Engineer: The target is a DUF4890 domain-containing protein from Bacteroidales.

Target sequence: MKKILLLLFILASSSATYAQTGDESLYYNNIEVYKDLQLSSAQAAQIKELKREVKKQFQAIGRDRIISGYEKGQRKRALALKHKSDIEKILTKKQVNVFENKYGKMSKNDGLKDIIGDTYEHKLDALEKRYEAEKDAIGDNDNLSKSEKKARLESLKDTYKSQKESLKRERKSAKNAFS

Starting binder: SRAVEEFLETLENLVFASAEADPEDPEDLRASQRGAQGVVDILEERGFERLARGMTRRELHQAYVLIEVIEALAEFQDEELQEVVRRARELLAE

Modelled complex:
Amino acid sequence: MKKILLLLFILASSSATYAQTGDESLYYNNIEVYKDLQLSSAQAAQIKELKREVKKQFQAIGRDRIISGYEKGQRKRALALKHKSDIEKILTKKQVNVFENKYGKMSKNDGLKDIIGDTYEHKLDALEKRYEAEKDAIGDNDNLSKSEKKARLESLKDTYKSQKESLKRERKSAKNAFS
Amino acid sequence: SRAVEEFLETLENLVFASAEADPEDPEDLRASQRGAQGVVDILEERGFERLARGMTRRELHQAYVLIEVIEALAEFQDEELQEVVRRARELLAE
């Protein structure tokens, strides 16, 4: 990772990182709390182990500072599909049908929320890059006094913060459309 | 309604195809293009106004989110997908 990209990720990834919400993106998330599926003890133990392993793999993808947000999305999507397949090998067909009939097509909604999250993370990264470029342009403008630069930088920062919060609200709203 | 369910499923499938596409694999790109053309075909056949009348508020929100995601994903693939997505956006504004 280039030094500039690492610095941008540190500034951008404070409270908005995907790694903090990885469990919400799993196919069949919280399946063990659905009593009407009547999971056996063996099934519950196997699912718990699978969730531990996939969570570690999601976190490794999310912490990778070399790959783009788009590539992270592709890798997480592939991982989520593998997890779905692994869970479905543990469940009976009847259990899968009960879940889908009562709670909807789990596999698509969980995967969709993960892809939505990655899309907005990419938008947040792009916003930050534009902010840093504009900040540098103001700082490099020899036609501005020190006080004029300070005033413009403060205004730019306020606008950036407002746009960032708007994107975060949009991400939350978009994910909630599929909850 | 079945028409609304089919439309939303078509959008969802396109999101997955586009998110999973290997840009160096021509078959993945063709799958994305077929999915996008499927979205346009539905919109041209039925009209978005008629589809929207059959949607709940939540379903309408889902449709707009999926198209936003598809537009973002298309930015990283090719101009043919971007053009089909732009056409779908135009049909939604009618």

Analyst: All structures here, and all verdicts on whether binding rises, falls or holds, are computed rather than measured.

Engineer: The binder's Gln62, in helix 4, hydrogen-bonds to the backbone of target Ala177 and rests against Ala177 and Phe178. Is predicted binding lost with Q62M?

Analyst: Yes, it declines. Methionine keeps the packing but has no amide to make that hydrogen bond, which is the likely cost. The binder also shifts, breaking the salt bridge from its Glu20 to target Arg77.

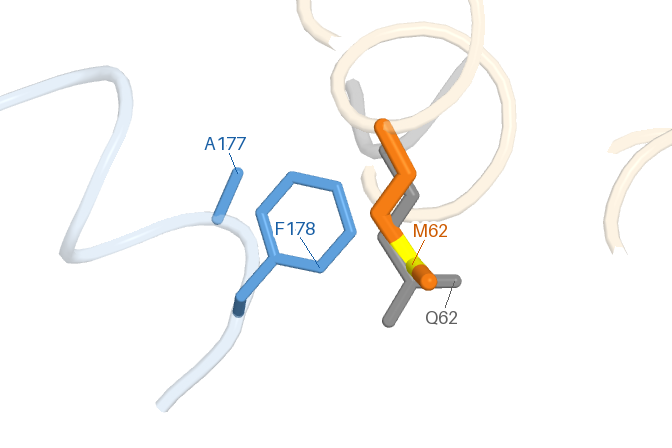
Q62M beside target Ala177 and Phe178, with the old side chain gray, the new one orange and target residues blue. Each close-up shows one of several predicted models, with close polar atoms joined by dashes; the text follows the consensus of the predictions, so the two can differ.

Engineer: In binder helix 1, Glu9 has no steady contact, while Phe16 lies against target Arg77, Lys108, Gly111, Leu112 and Ile115. Claim: E9W+F16E is a better predicted binder than the incumbent, our best design so far. Agree or disagree?

Analyst: Disagree; it is predicted to bind worse. The binder docks differently, with Trp9 on target Arg77 and Glu16 only grazing Leu112 and Ile115. A charge probably suits that hydrophobic patch poorly, though the two replacements aren't separated.

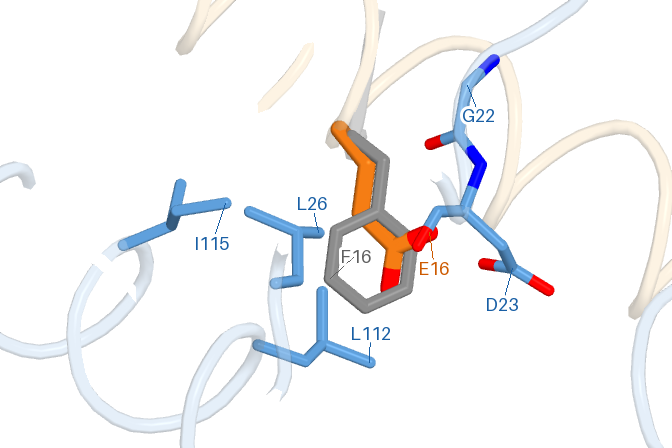
F16E with target Leu26, Leu112 and Ile115.

Engineer: The binder's loop residue Asp22 has no steady target contact. How does D22A fare in the predictions?

Analyst: About equally. Ala22 makes no steady contact either, so removing the charge seems to cost little in this pose.

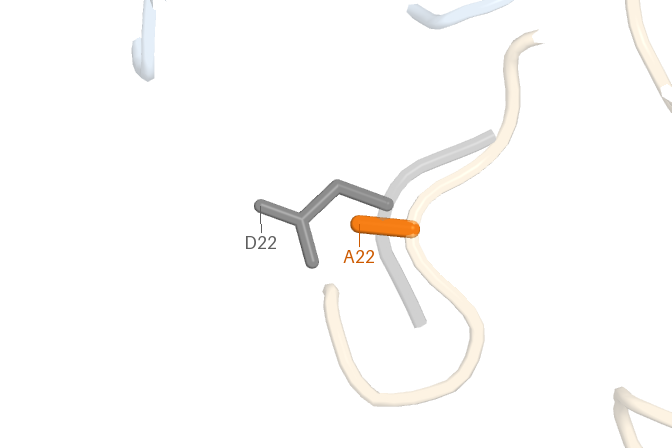
D22A, with no target residue near enough to draw.

Engineer: Glu12, in binder helix 1, leans on target Leu112. Does E12K reduce predicted affinity?

Analyst: No, it stays about level. Lys12 still reaches Leu112 and adds a hydrogen bond to target Asn109, but the binder's Glu20 salt bridge goes. Either long side chain can apparently supply the packing, whatever its charge.

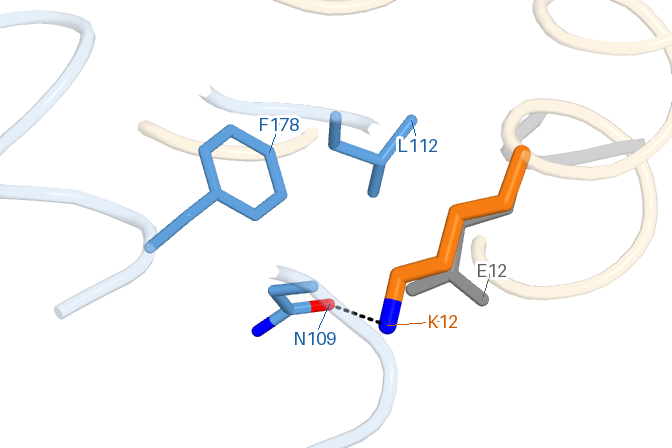
E12K with target Asn109, Leu112 and Phe178.

Engineer: Binder Phe16 covers the target patch around Leu112 and Ile115, and Val69, in helix 4, meets target Ile116 and Thr119. Would F16W+V69D be preferred?

Analyst: No, the incumbent is predicted to bind far better. The design has no reliable pose, so its contacts can't be read. A larger ring might crowd the patch, or aspartate might be costly to bury against Ile116.

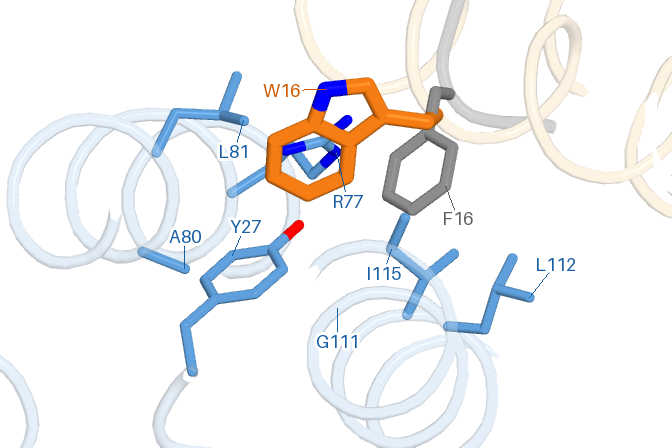
F16W laid onto the earlier design's pose, near target Arg77, Leu112 and Ile115.

Engineer: The binder's loop residue Pro23 just brushes target Gln74. Is predicted binding lost with P23E?

Analyst: No, it's preserved. Glu23 finds no steady partner, and the proline's faint contact was presumably worth little.

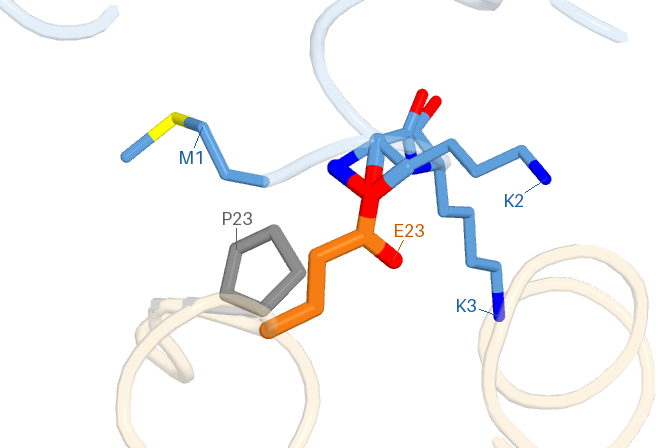
P23E near target Met1, Lys2 and Lys3.

Engineer: Binder Ala19, in a loop, touches target Ile115 and hydrogen-bonds through its backbone to Gln74. Val65, in helix 4, sits against target Ile116, Ala174 and Phe178. Claim: A19V+V65I is predicted to bind better. Agree or disagree?

Analyst: Disagree; it's about equal. Both keep their hydrophobic partners, while the Gln74 bond and the salt bridges to target Arg77 and Lys123 disappear. The added bulk seems to bring no net gain.

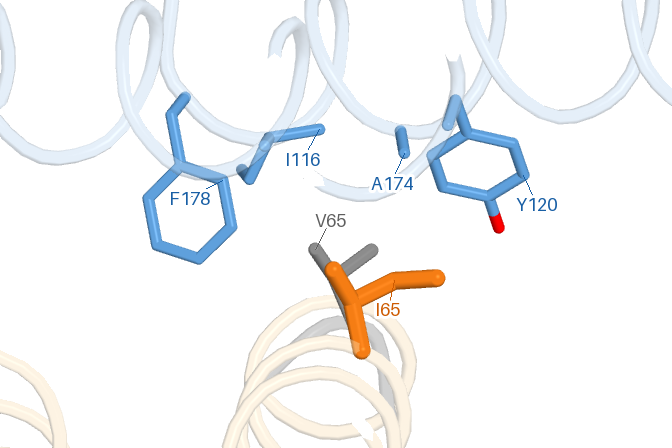
V65I with target Ile116, Tyr120, Ala174 and Phe178.

Engineer: Back to binder Gln62, with its hydrogen bond to target Ala177 and packing on Phe178. How does Q62I fare?

Analyst: Far worse, in the predictions. Like methionine, isoleucine touches Ala177 and Phe178 without making the bond. Its branching close to the backbone may also fit this helical site less well, though the contacts don't explain the larger drop.

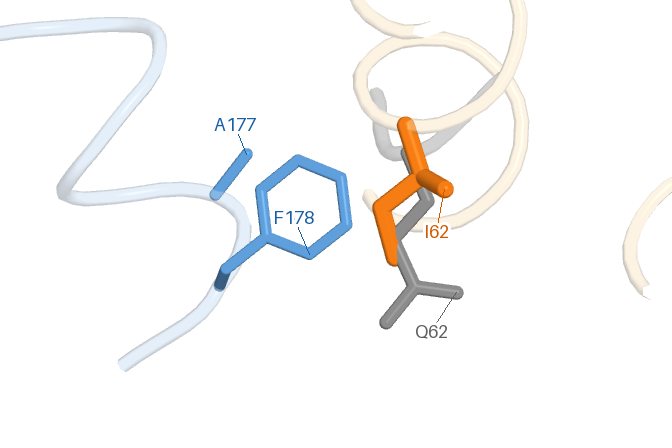
Q62I with target Ala177 and Phe178.

Engineer: Along helix 4 from Gln62 and its bond to target Ala177, binder Glu68 forms a salt bridge with target Lys123. Does Q62W+E68D reduce predicted affinity?

Analyst: Yes, greatly. Trp62 lies against target Asn109, Leu112, Ile116 and Phe178, and the shorter Asp68 loses Lys123. Binder Gln62's bond to Ala177 is gone, as is Arg58's. Extra hydrophobic contact apparently can't compensate, but the blame can't be divided between the replacements.

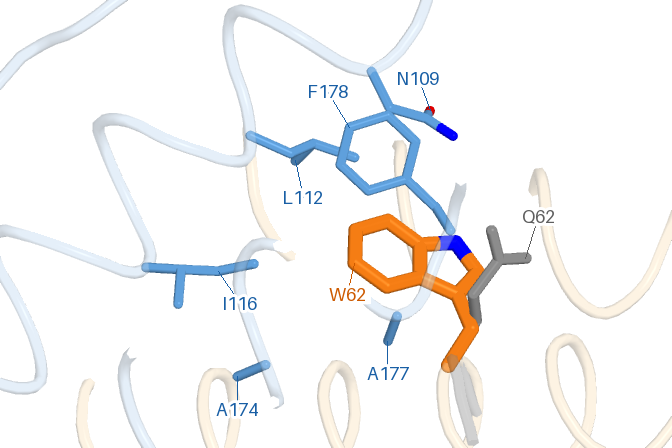
Q62W with target Asn109, Leu112, Ile116 and Phe178.

Engineer: Binder Phe76, in the loop after helix 4, contacts target Tyr70 and His122. Would F76M be preferred?

Analyst: No; neither is predicted to bind better. Met76 keeps His122 and gives up Tyr70, suggesting that an aromatic ring is dispensable here.

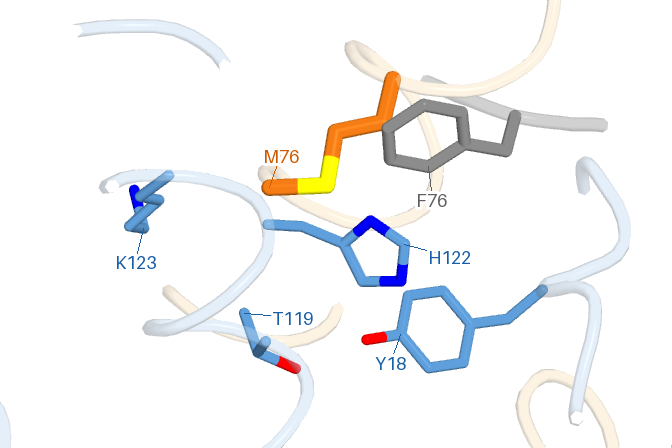
F76M with target Tyr18, Thr119, His122 and Lys123.

Engineer: Binder Val65 nestles among target Ile116, Ala174 and Phe178. Is predicted binding lost with V65Y?

Analyst: No, it holds. Tyr65 keeps Ala174 and hydrogen-bonds to target Ser173, but leaves Ile116 and Phe178, while binder His61 loses its packing. The gains and losses may cancel.

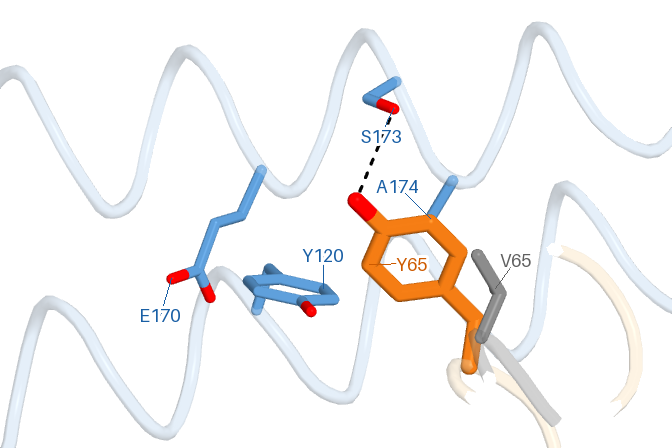
V65Y with target Tyr120, Glu170, Ser173 and Ala174.

Engineer: His61, in binder helix 4, rests on target Ser173 and Ala177. Claim: H61N is the better predicted binder. Agree or disagree?

Analyst: Disagree; it's about equal, although the pose differs. The smaller Asn61 hardly reaches Ala177, so the histidine's packing probably contributes little.

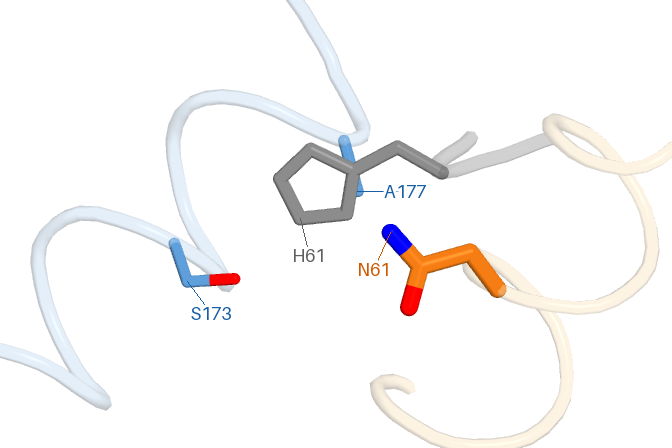
H61N with target Ser173 and Ala177.

Engineer: And how does H61W fare, with a larger ring at that contact with target Ser173 and Ala177?

Analyst: About equally again, as modelled. Trp61 touches the same partners. With smaller and larger side chains both tolerated, this position looks permissive.

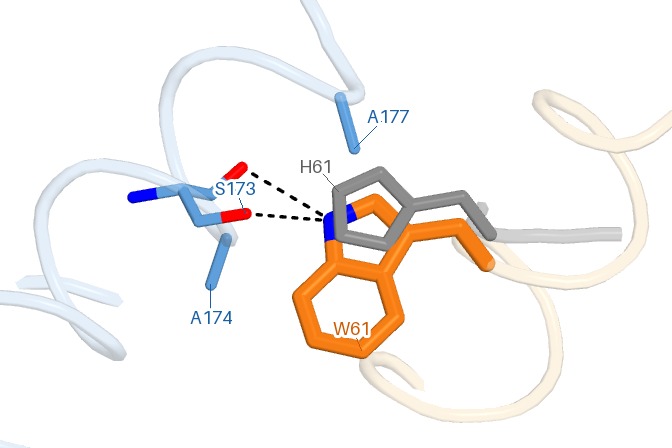
H61W with target Ser173, Ala174 and Ala177.

Engineer: Gly38, in binder helix 2, has no steady target contact. Does G38Y reduce predicted affinity?

Analyst: No, it raises it, and this design becomes the incumbent. Tyr38 makes no steady contact either, but the pose shifts: binder Asn13 hydrogen-bonds to target Arg77, Ala17 meets Tyr70, and Glu20 loses its Arg77 salt bridge and touches Gly73. The effect seems indirect; replacing a flexible glycine may steady the helix or alter the binder's own packing.

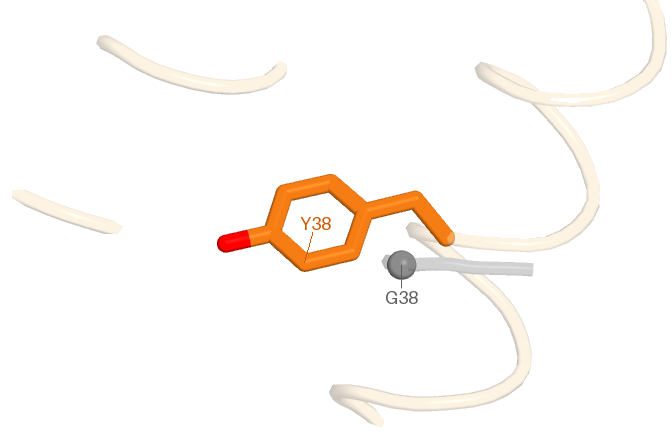
G38Y, with no target residue near enough to draw.

Engineer: With G38Y carried forward, binder Ala31, in helix 2, touches target Tyr70, and Arg58, in helix 4, hydrogen-bonds to the backbone of target Ala177 and Ser179. Would A31P+R58N be preferred?

Analyst: No, the incumbent is predicted to bind better. Pro31 keeps Tyr70, but Asn58 bonds only to Ala177, and binder Asn13 loses target Arg77. Proline may distort the helix, or asparagine may be too short; this pair can't tell us which.

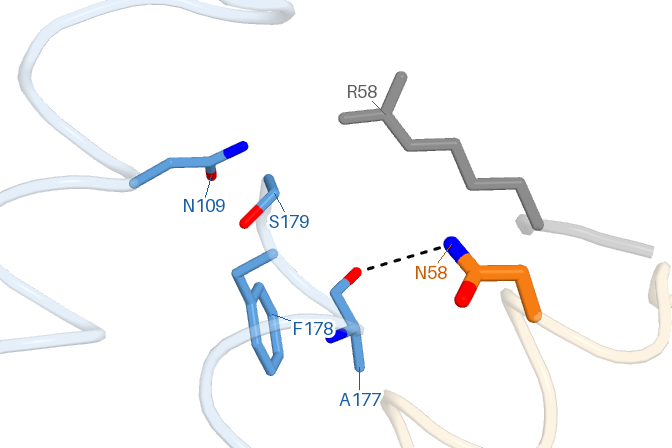
R58N with target Asn109, Ala177, Phe178 and Ser179.

Engineer: Binder Gln62 still bonds to target Ala177, while Leu73, in helix 4, only skims target Ile115 and Thr119. Is predicted binding lost with Q62Y+L73R?

Analyst: Yes, it declines. Arg73 lies against target Tyr18 and Ile115 and hydrogen-bonds to Thr119. Tyr62 contacts target Leu112 and Phe178 but lacks the Ala177 bond. Given the other Gln62 replacements, that loss is the likelier cause.

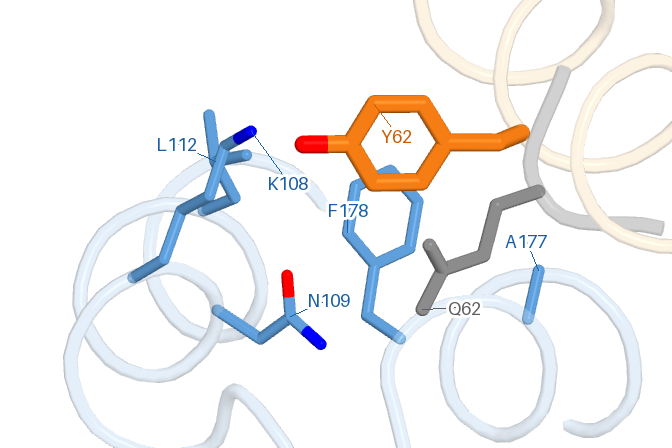
Q62Y with target Asn109, Leu112, Ala177 and Phe178.

Engineer: Binder Ala17, in helix 1, touches target Tyr70, and Leu73 has its faint contact with Ile115 and Thr119. Claim: A17G+L73R is predicted to bind better. Agree or disagree?

Analyst: Agree, far better, and it becomes the incumbent. Gly17's backbone hydrogen-bonds to target Lys76. Arg73 again reaches Tyr18, Ile115 and Thr119, and now forms a salt bridge with target Asp118. Binder Glu9 pairs with target Arg77, while Thr10 and Asn13 engage Tyr70. Losing the methyl may let helix 1 reseat, and arginine offers both a nonpolar stem and a charged tip. Neither replacement is tested alone, so the credit belongs to the pair.

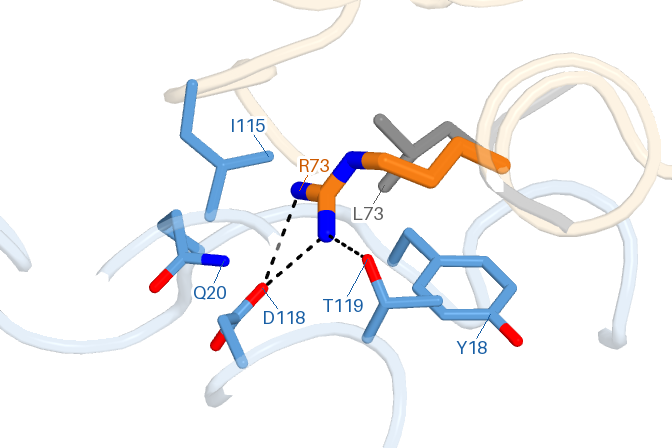
L73R with target Tyr18, Ile115, Asp118 and Thr119.

Engineer: In this incumbent, the binder's loop residue Asp25 lies against target Arg63 and forms a salt bridge with Arg65. How does D25T fare?

Analyst: It is predicted to fare far worse. Thr25 has no steady contact, and helix 1 loses its Glu9 salt bridge and the bond from Asn13 to target Tyr70. The negative charge probably anchors the loop at those arginines and helps hold the wider pose.

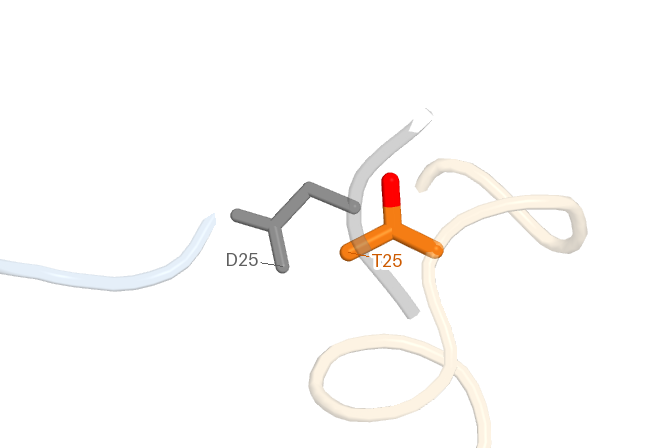
D25T, with no target residue near enough to draw.

Engineer: Which design is best overall?

Analyst: The one carrying A17G+G38Y+L73R. It is predicted to bind far better than the start, with a confidently modelled interface.

Final binder: SRAVEEFLETLENLVFGSAEADPEDPEDLRASQRGAQYVVDILEERGFERLARGMTRRELHQAYVLIEVIEARAEFQDEELQEVVRRARELLAE

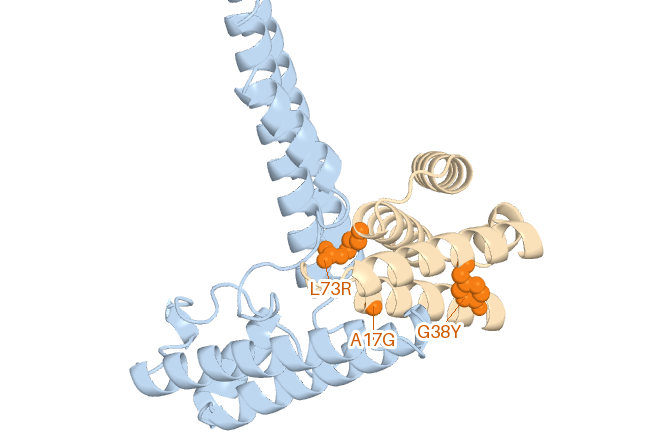
The final complex, with the target pale blue, the binder pale orange and side chains that differ from the start as orange spheres.

Engineer: What does this target want from a binder?

Analyst: The predictions favor hydrophobic packing bordered by well-placed polar groups. Binder Val15 and Phe16 cover target Leu112 and Ile115, while Val65 and Leu66 meet Phe178. The clearest single-position evidence supports glutamine at binder position 62, bonding to the target's Ala177 backbone, and aspartate at 25, facing target Arg63 and Arg65. Other binder acids, including Glu9, Glu20 and Asp28, pair with the target's basic residues in the final model.

They also favor Gly17 together with an Arg73 that reaches target Asp118, and tyrosine at 38, outside the interface. Binder positions 12, 22, 23, 61, 65 and 76 tolerated the replacements tried, though only in the starting design.

The predictions argue against hydrophobic or aromatic replacements for Gln62 and against removing Asp25's charge. Charges at 16 or 69, tryptophan at 16, proline at 31 and a shorter residue at 58 also look risky, but that evidence comes only from paired replacements.